User: The target is aminopyrimidine aminohydrolase from Actinomycetes, possibly just one domain of it, and the binder is a 66-residue minibinder.

Target sequence: MSRFRDELWQVVEGVYAEILAHPFLTGLTDGTLPREVFRYFVVQETHFLPDYARALAACGVKAADPAAVQRFAGDAARTVEVEHSLHVELLAAFGMDEGDARGEGAAPTTVGYGSYLLRACHLGTFPEALGAIVPCYWIYARVGEELLKQSSPDPLYAWWIETYGNEPYQETVAGVLDLLDEVAATLPEADRAKLCEHALTTARYEWLFWDAAWRRESWPV

Starting binder: MSEEERRKRKLLKLIEEFFKSKDEEKKFELAIMMLKIIHDSGIDPEFKEEVRKLARKFGRKYYERR

Where do they meet?

Reply: The site is mostly helical, covering target R35, the stretch from S85 to D100, and the stretch from D154 to E162. The binder's second helix lays F28, I32, L35 and H39 across it, while its third brings R52, R56, R60 and Y63. The structures and binding effects are all predictions, not measurements, and may be mistaken.

User: Round 1 makes two substitutions in the binder, H39F and R60K. What happens?

Reply: The variant ranks lower than the start. Binder H39 sits against target S85, L86, E89 and W159, but with phenylalanine the binder adopts another pose, placing F39 by target R54 and H122. Binder R60 forms a salt bridge with target D100 and a hydrogen bond to the G95 backbone, whereas K60 finds no lasting partner. Either substitution could be responsible, and neither is kept.

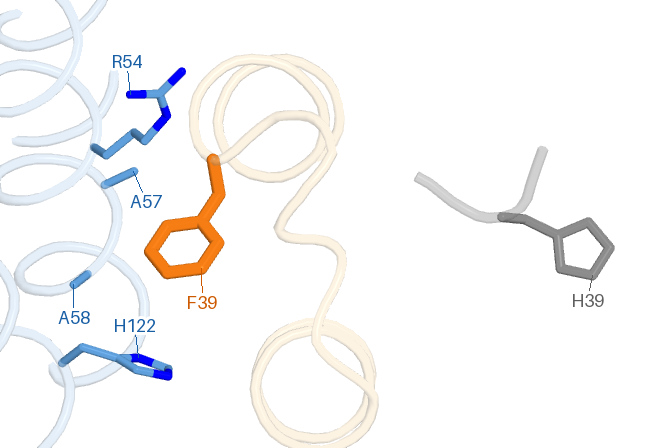
H39F near target R54 and H122, with the old binder overlaid on the new pose; close-ups show old side chains in gray, new ones in orange and target residues in blue. Here and below, any dashes link polar atoms that lie close in one sampled model; the description keeps to bonds found in a majority of the models.

User: What does Y63F do in round 2?

Reply: It is a predicted gain and becomes the running best. Binder Y63, on the third helix, rests against target F94, and F63 keeps that contact while adding target R35. Removing the hydroxyl may let the ring settle more snugly between an aromatic neighbor and the arginine.

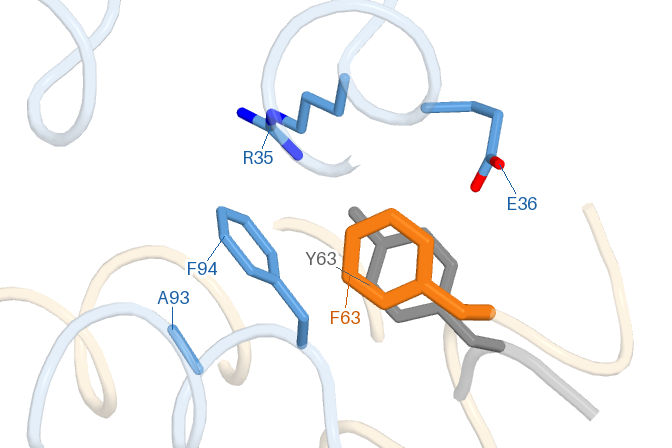
Y63F with target R35, E36, A93 and F94.

User: Round 3 combines F28W and H39F. How does that compare?

Reply: It ranks far lower than the running best. Binder F28 lies against target R35 and L156, but in the variant's altered pose W28 meets target P66 and V69, and F39 meets target A57 and H122. With the whole binder displaced, this says little about tryptophan at the original site.

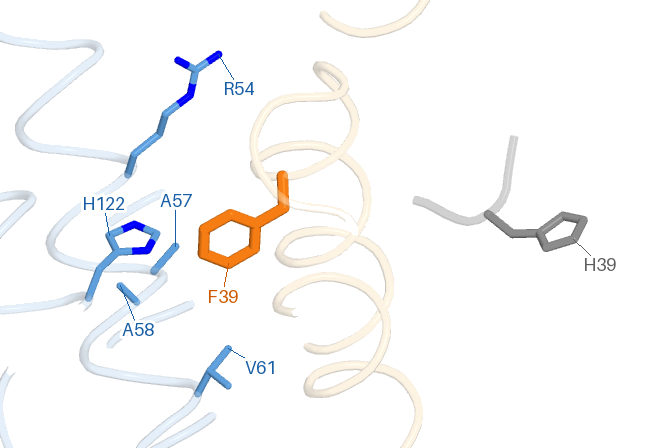
H39F near target R54, A57 and H122, with the old binder overlaid on the new pose.

User: And H39Y with F63I in round 4?

Reply: The pair is a large predicted loss. The binder again sits differently, with Y39 leaving the histidine's site to touch target R54 and hydrogen-bond to H122. Binder I63 has no stable contact to replace those of the ring with target R35 and F94. The two effects cannot be separated.

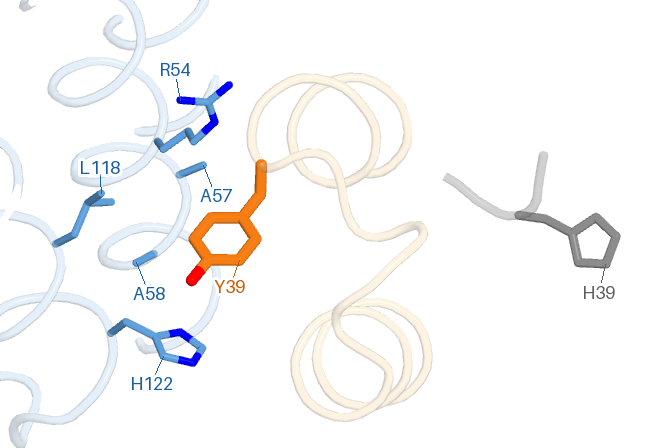
H39Y near target R54, L118 and H122, with the old binder overlaid on the new pose.

User: What about H39F alone, in round 5?

Reply: It is predicted to be strongly deleterious. Binder F39 holds none of the histidine's contacts with target S85, L86 and W159. The pose shifts, pulling binder R56 off target A92 and loosening binder R60 from target G95. The smaller, polar histidine may be easier to accommodate where serine and glutamate border greasy side chains.

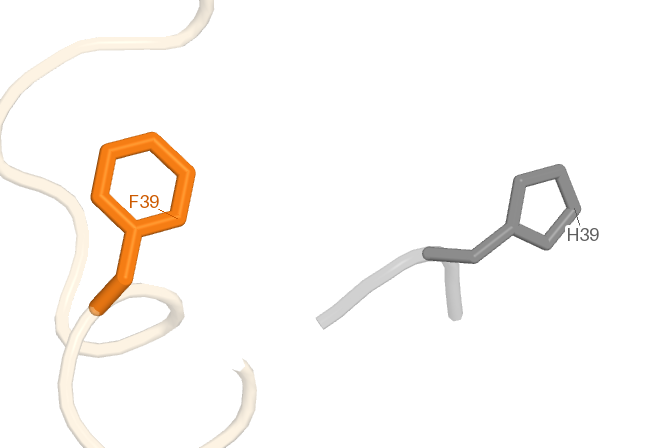
H39F with the old binder overlaid on the new pose and no target residue near enough to draw.

User: Round 6 pairs H39F with G42K. What is the result?

Reply: It ranks about level with the running best, which stays. Here binder F39 does occupy the site, against target S85, L86, E89 and W159. Binder position 42, in a loop, has no persistent target contact as glycine or lysine. Elsewhere, binder R52 nestles against target E89 and binder Y62 reaches target R35, while binder R56 loses target A92. So phenylalanine can fit, and G42K appears to offset its cost, though the contacts do not show how.

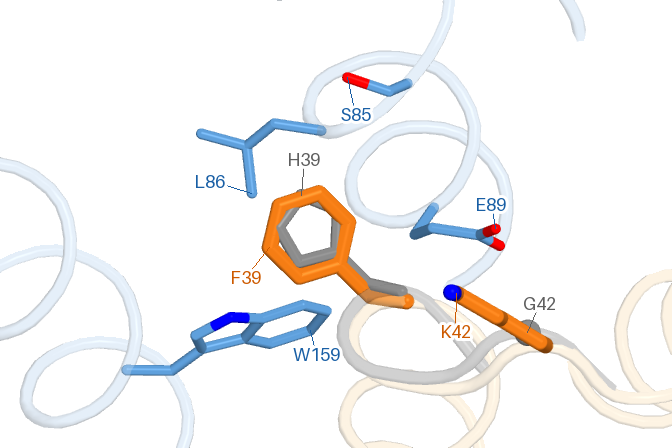
H39F and G42K, with target S85, L86, E89 and W159.

User: How does K22D fare in round 7?

Reply: It is predicted to be neutral and is not kept. Neither lysine nor aspartate in this binder loop engages the target, which probably explains why reversing the charge matters so little.

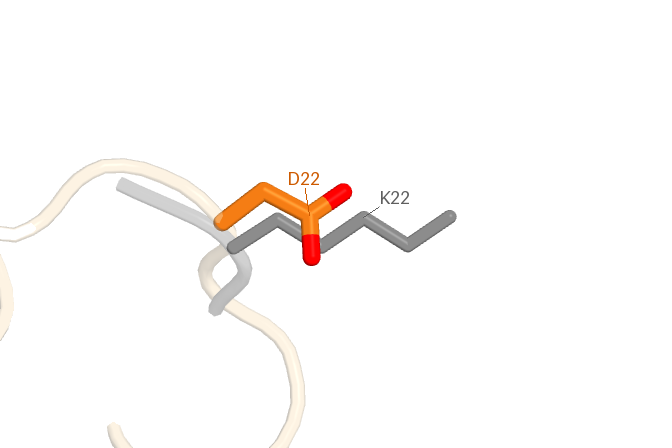
K22D, with no target residue near enough to draw.

User: And K10E in round 8?

Reply: The ranking is essentially unchanged, so K10 stays. This position is on the binder's first helix, and it remains out of steady contact with the target with either charge.

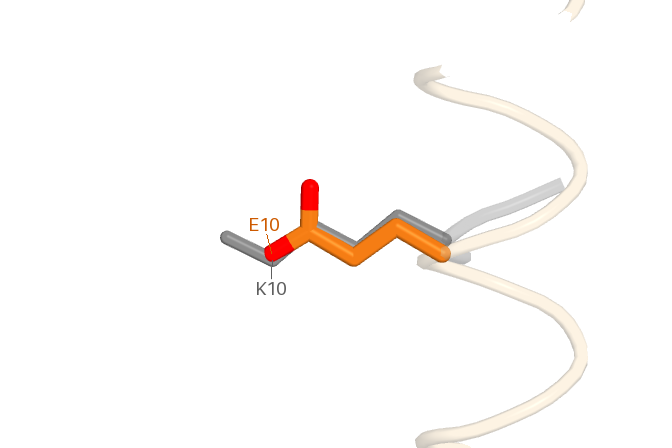
K10E, with no target residue within drawing range.

User: Round 9 tries I32L. What follows?

Reply: There is no clear predicted gain or loss, and I32 stays. On the second helix, the isoleucine touches target P155, L156 and W159, while leucine keeps only P155 and L156. Binder R56 also trades its hydrogen bond to the target M96 backbone for a backbone-to-backbone one with target A92. This hydrophobic patch seems to accept either shape.

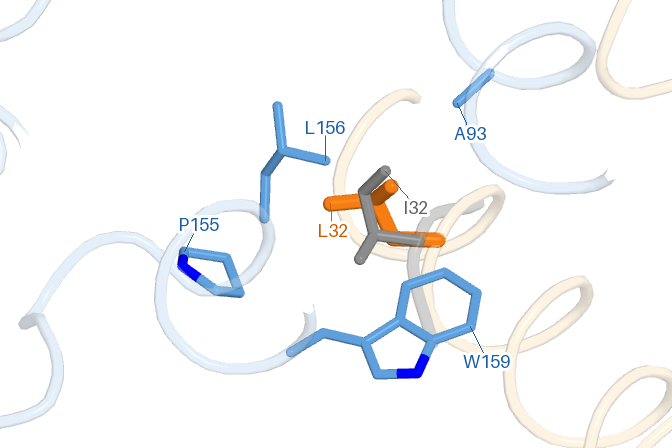
I32L with target P155, L156 and W159.

User: What comes of R52Y in round 10?

Reply: It ranks far lower. Binder R52, on the third helix, leans on target V88 and forms a salt bridge with E89. Tyrosine touches both and hydrogen-bonds to E89, but carries no charge. Binder H39 gains a hydrogen bond to that glutamate, and binder I38 loses touch with it. The likely reading is that neutral hydrogen bonds cannot replace a positive charge here, although the rigid ring may also fit poorly.

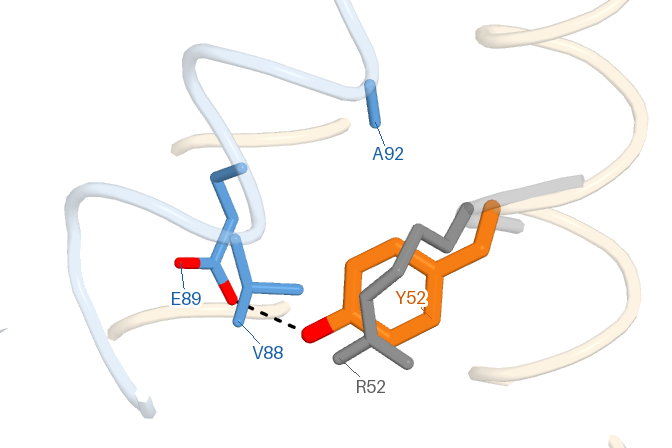
R52Y with target V88, E89 and A92.

User: And A55I in round 11?

Reply: The predicted effect is neutral, and it is not adopted. Binder A55 only grazes target A92, and isoleucine merely brushes A92 and A93. Binder R52 draws closer to target E89, but binder L35 and R56 lose target A92, and binder R60 eases away from target G95. The extra bulk seems to rearrange contacts without improving them.

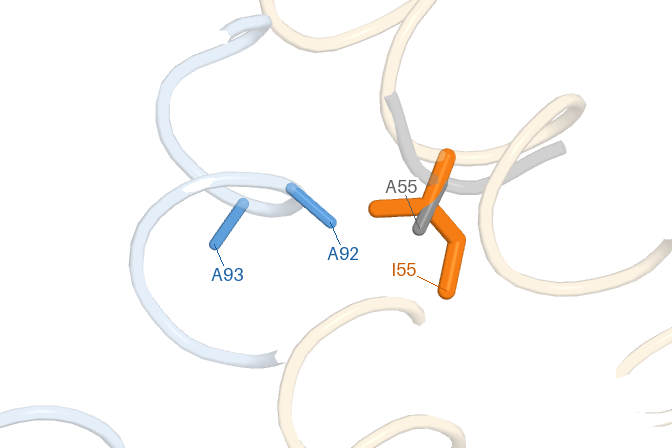
A55I with target A92 and A93.

User: Round 12 brings R60Y and F63L. Where does that land?

Reply: It ranks lower than the running best. Binder Y60 only skims target F94 and G95, giving up the arginine's salt bridge to target D100 and hydrogen bond to the G95 backbone. Binder L63 keeps target F94 but swaps target R35 for R39. Losing the arginine's polar contacts is a plausible cause, but the leucine may contribute too.

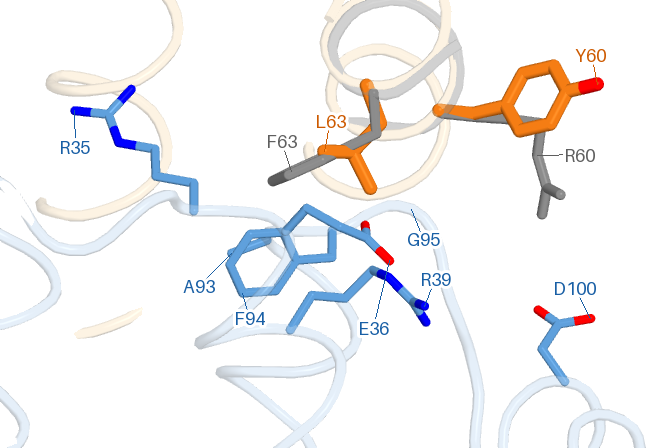
R60Y and F63L with target R35, R39, F94, G95 and D100.

User: What about H39F with F63M in round 13?

Reply: Together they are a large predicted loss. The binder takes a different pose, leaving F39 at the fringe of target R54 and A57, and M63 without the ring's hold on target R35 and F94. Since H39F alone is already costly, methionine cannot be judged from this.

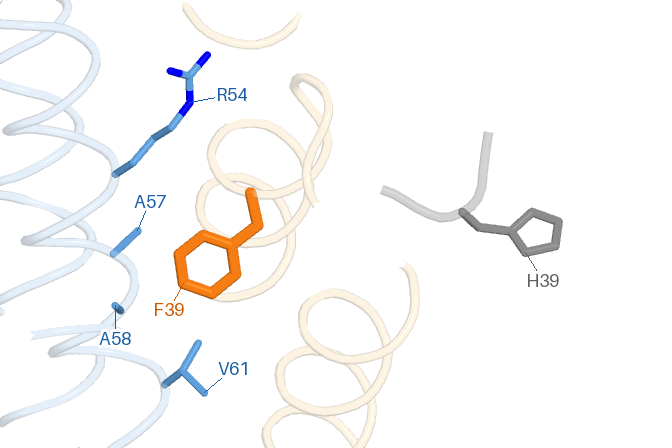
H39F near target R54, A57 and V61, with the old binder overlaid on the new pose.

User: How does E29V do in round 14?

Reply: It ranks about the same, so E29 remains. Both glutamate and valine at this spot on the binder's second helix rest against target P155. That suggests the contact needs only some carbon surface, with little role for the charge.

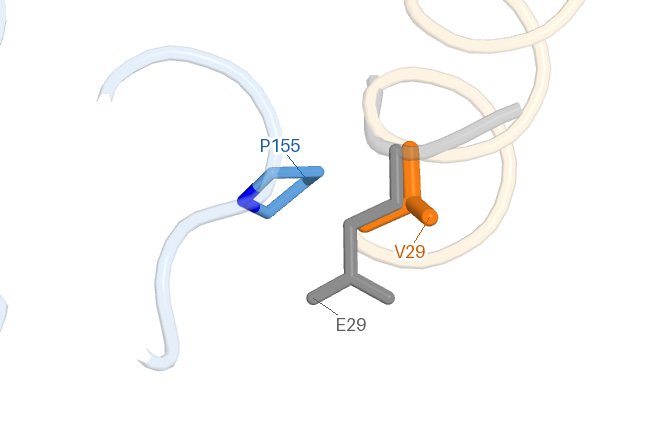
E29V with target P155.

User: Round 15 tries R52K. What is the prediction?

Reply: It is predicted to be neutral, and R52 stays. Lysine only lightly touches target V88, E89 and A92, without the arginine's salt bridge. Binder H39 gains a hydrogen bond to target E89 but loses S85, while binder L35 loses target A92 and binder I38 loses target E89. Set beside R52Y, this suggests that a flexible, positive side chain near the glutamate matters more than the exact salt bridge.

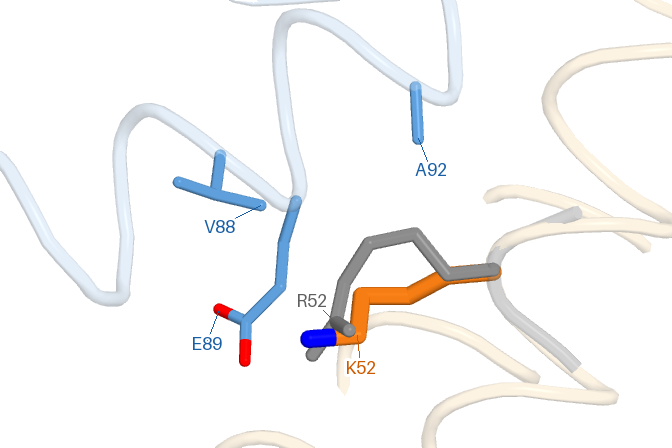
R52K with target V88, E89 and A92.

User: And F28W with I32V in round 16?

Reply: The combination ranks higher and becomes the running best. Binder W28 keeps the phenylalanine's contacts with target R35 and L156 and adds a hydrogen bond to the target A93 backbone, which the indole NH can donate. Binder V32 retains target P155 and L156 but no longer reaches W159, and binder R52 fits more closely against target E89. The smaller valine may make room for tryptophan one helical turn away, but neither substitution is tested alone, so the credit belongs to the pair.

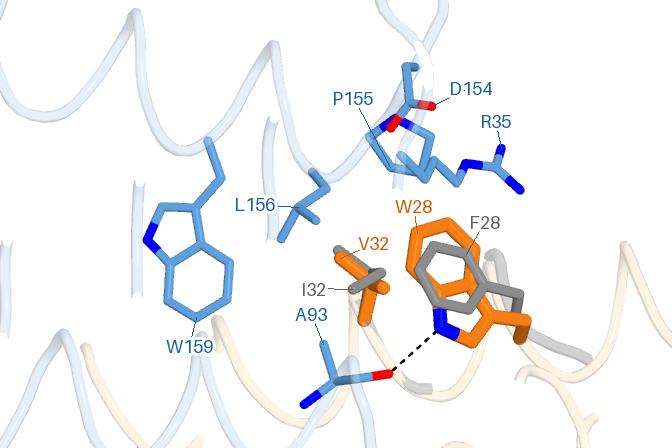
F28W and I32V with target R35, A93, P155, L156 and W159.

User: Round 17 puts H39F into this design. What happens?

Reply: It ranks far lower and is dropped. Binder H39 sits against target S85, L86 and W159, but the variant cannot be placed on the target with any confidence, so it has no new contacts to interpret.

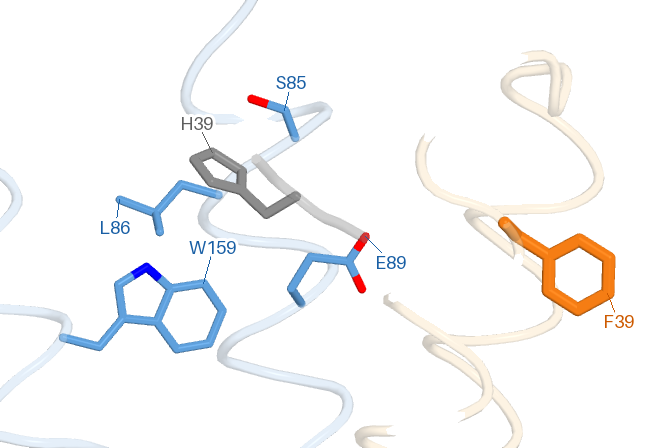
H39F with target S85, L86, E89 and W159, the variant overlaid on the earlier design's pose.

User: Which design is best overall?

Reply: The one from round 16, carrying F28W, I32V and Y63F. It ranks higher than the start, and its interface is predicted with confidence.

Final binder: MSEEERRKRKLLKLIEEFFKSKDEEKKWELAVMMLKIIHDSGIDPEFKEEVRKLARKFGRKYFERR

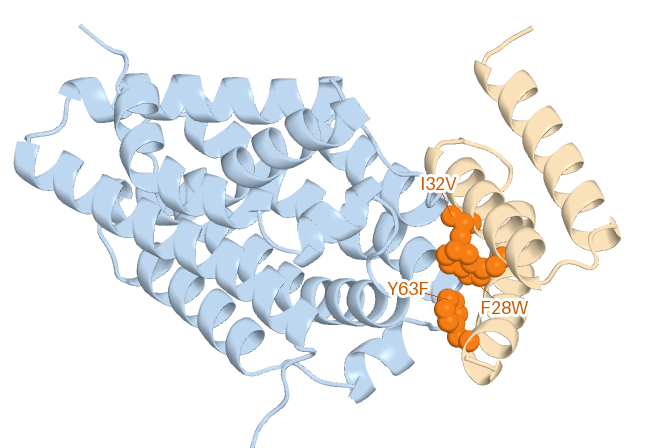
The final complex, with the target in pale blue, the binder in pale orange and side chains that differ from the start as orange spheres.

User: So what does this target want from a binder?

Reply: The predictions favor aromatic rings around target R35: phenylalanine at binder position 63, which also meets target F94, and tryptophan at binder 28, paired with valine at 32 against target P155 and L156. Binder L35 covers target A92, A93 and W159, while binder E25 and K36 form salt bridges with target R35 and E162, though these positions are untested.

They also favor histidine at binder 39, beside target S85, L86 and W159, and a positive side chain at binder 52, near target E89. Arginine at binder 60 looks worth keeping for target D100 and the G95 backbone, although it is only ever changed alongside another residue.

The substitutions to avoid are R52Y and phenylalanine or tyrosine at binder 39, where only H39F accompanied by G42K escapes a predicted loss. Binder positions 10, 22, 29 and 55 tolerate the substitutions tried, with no predicted benefit.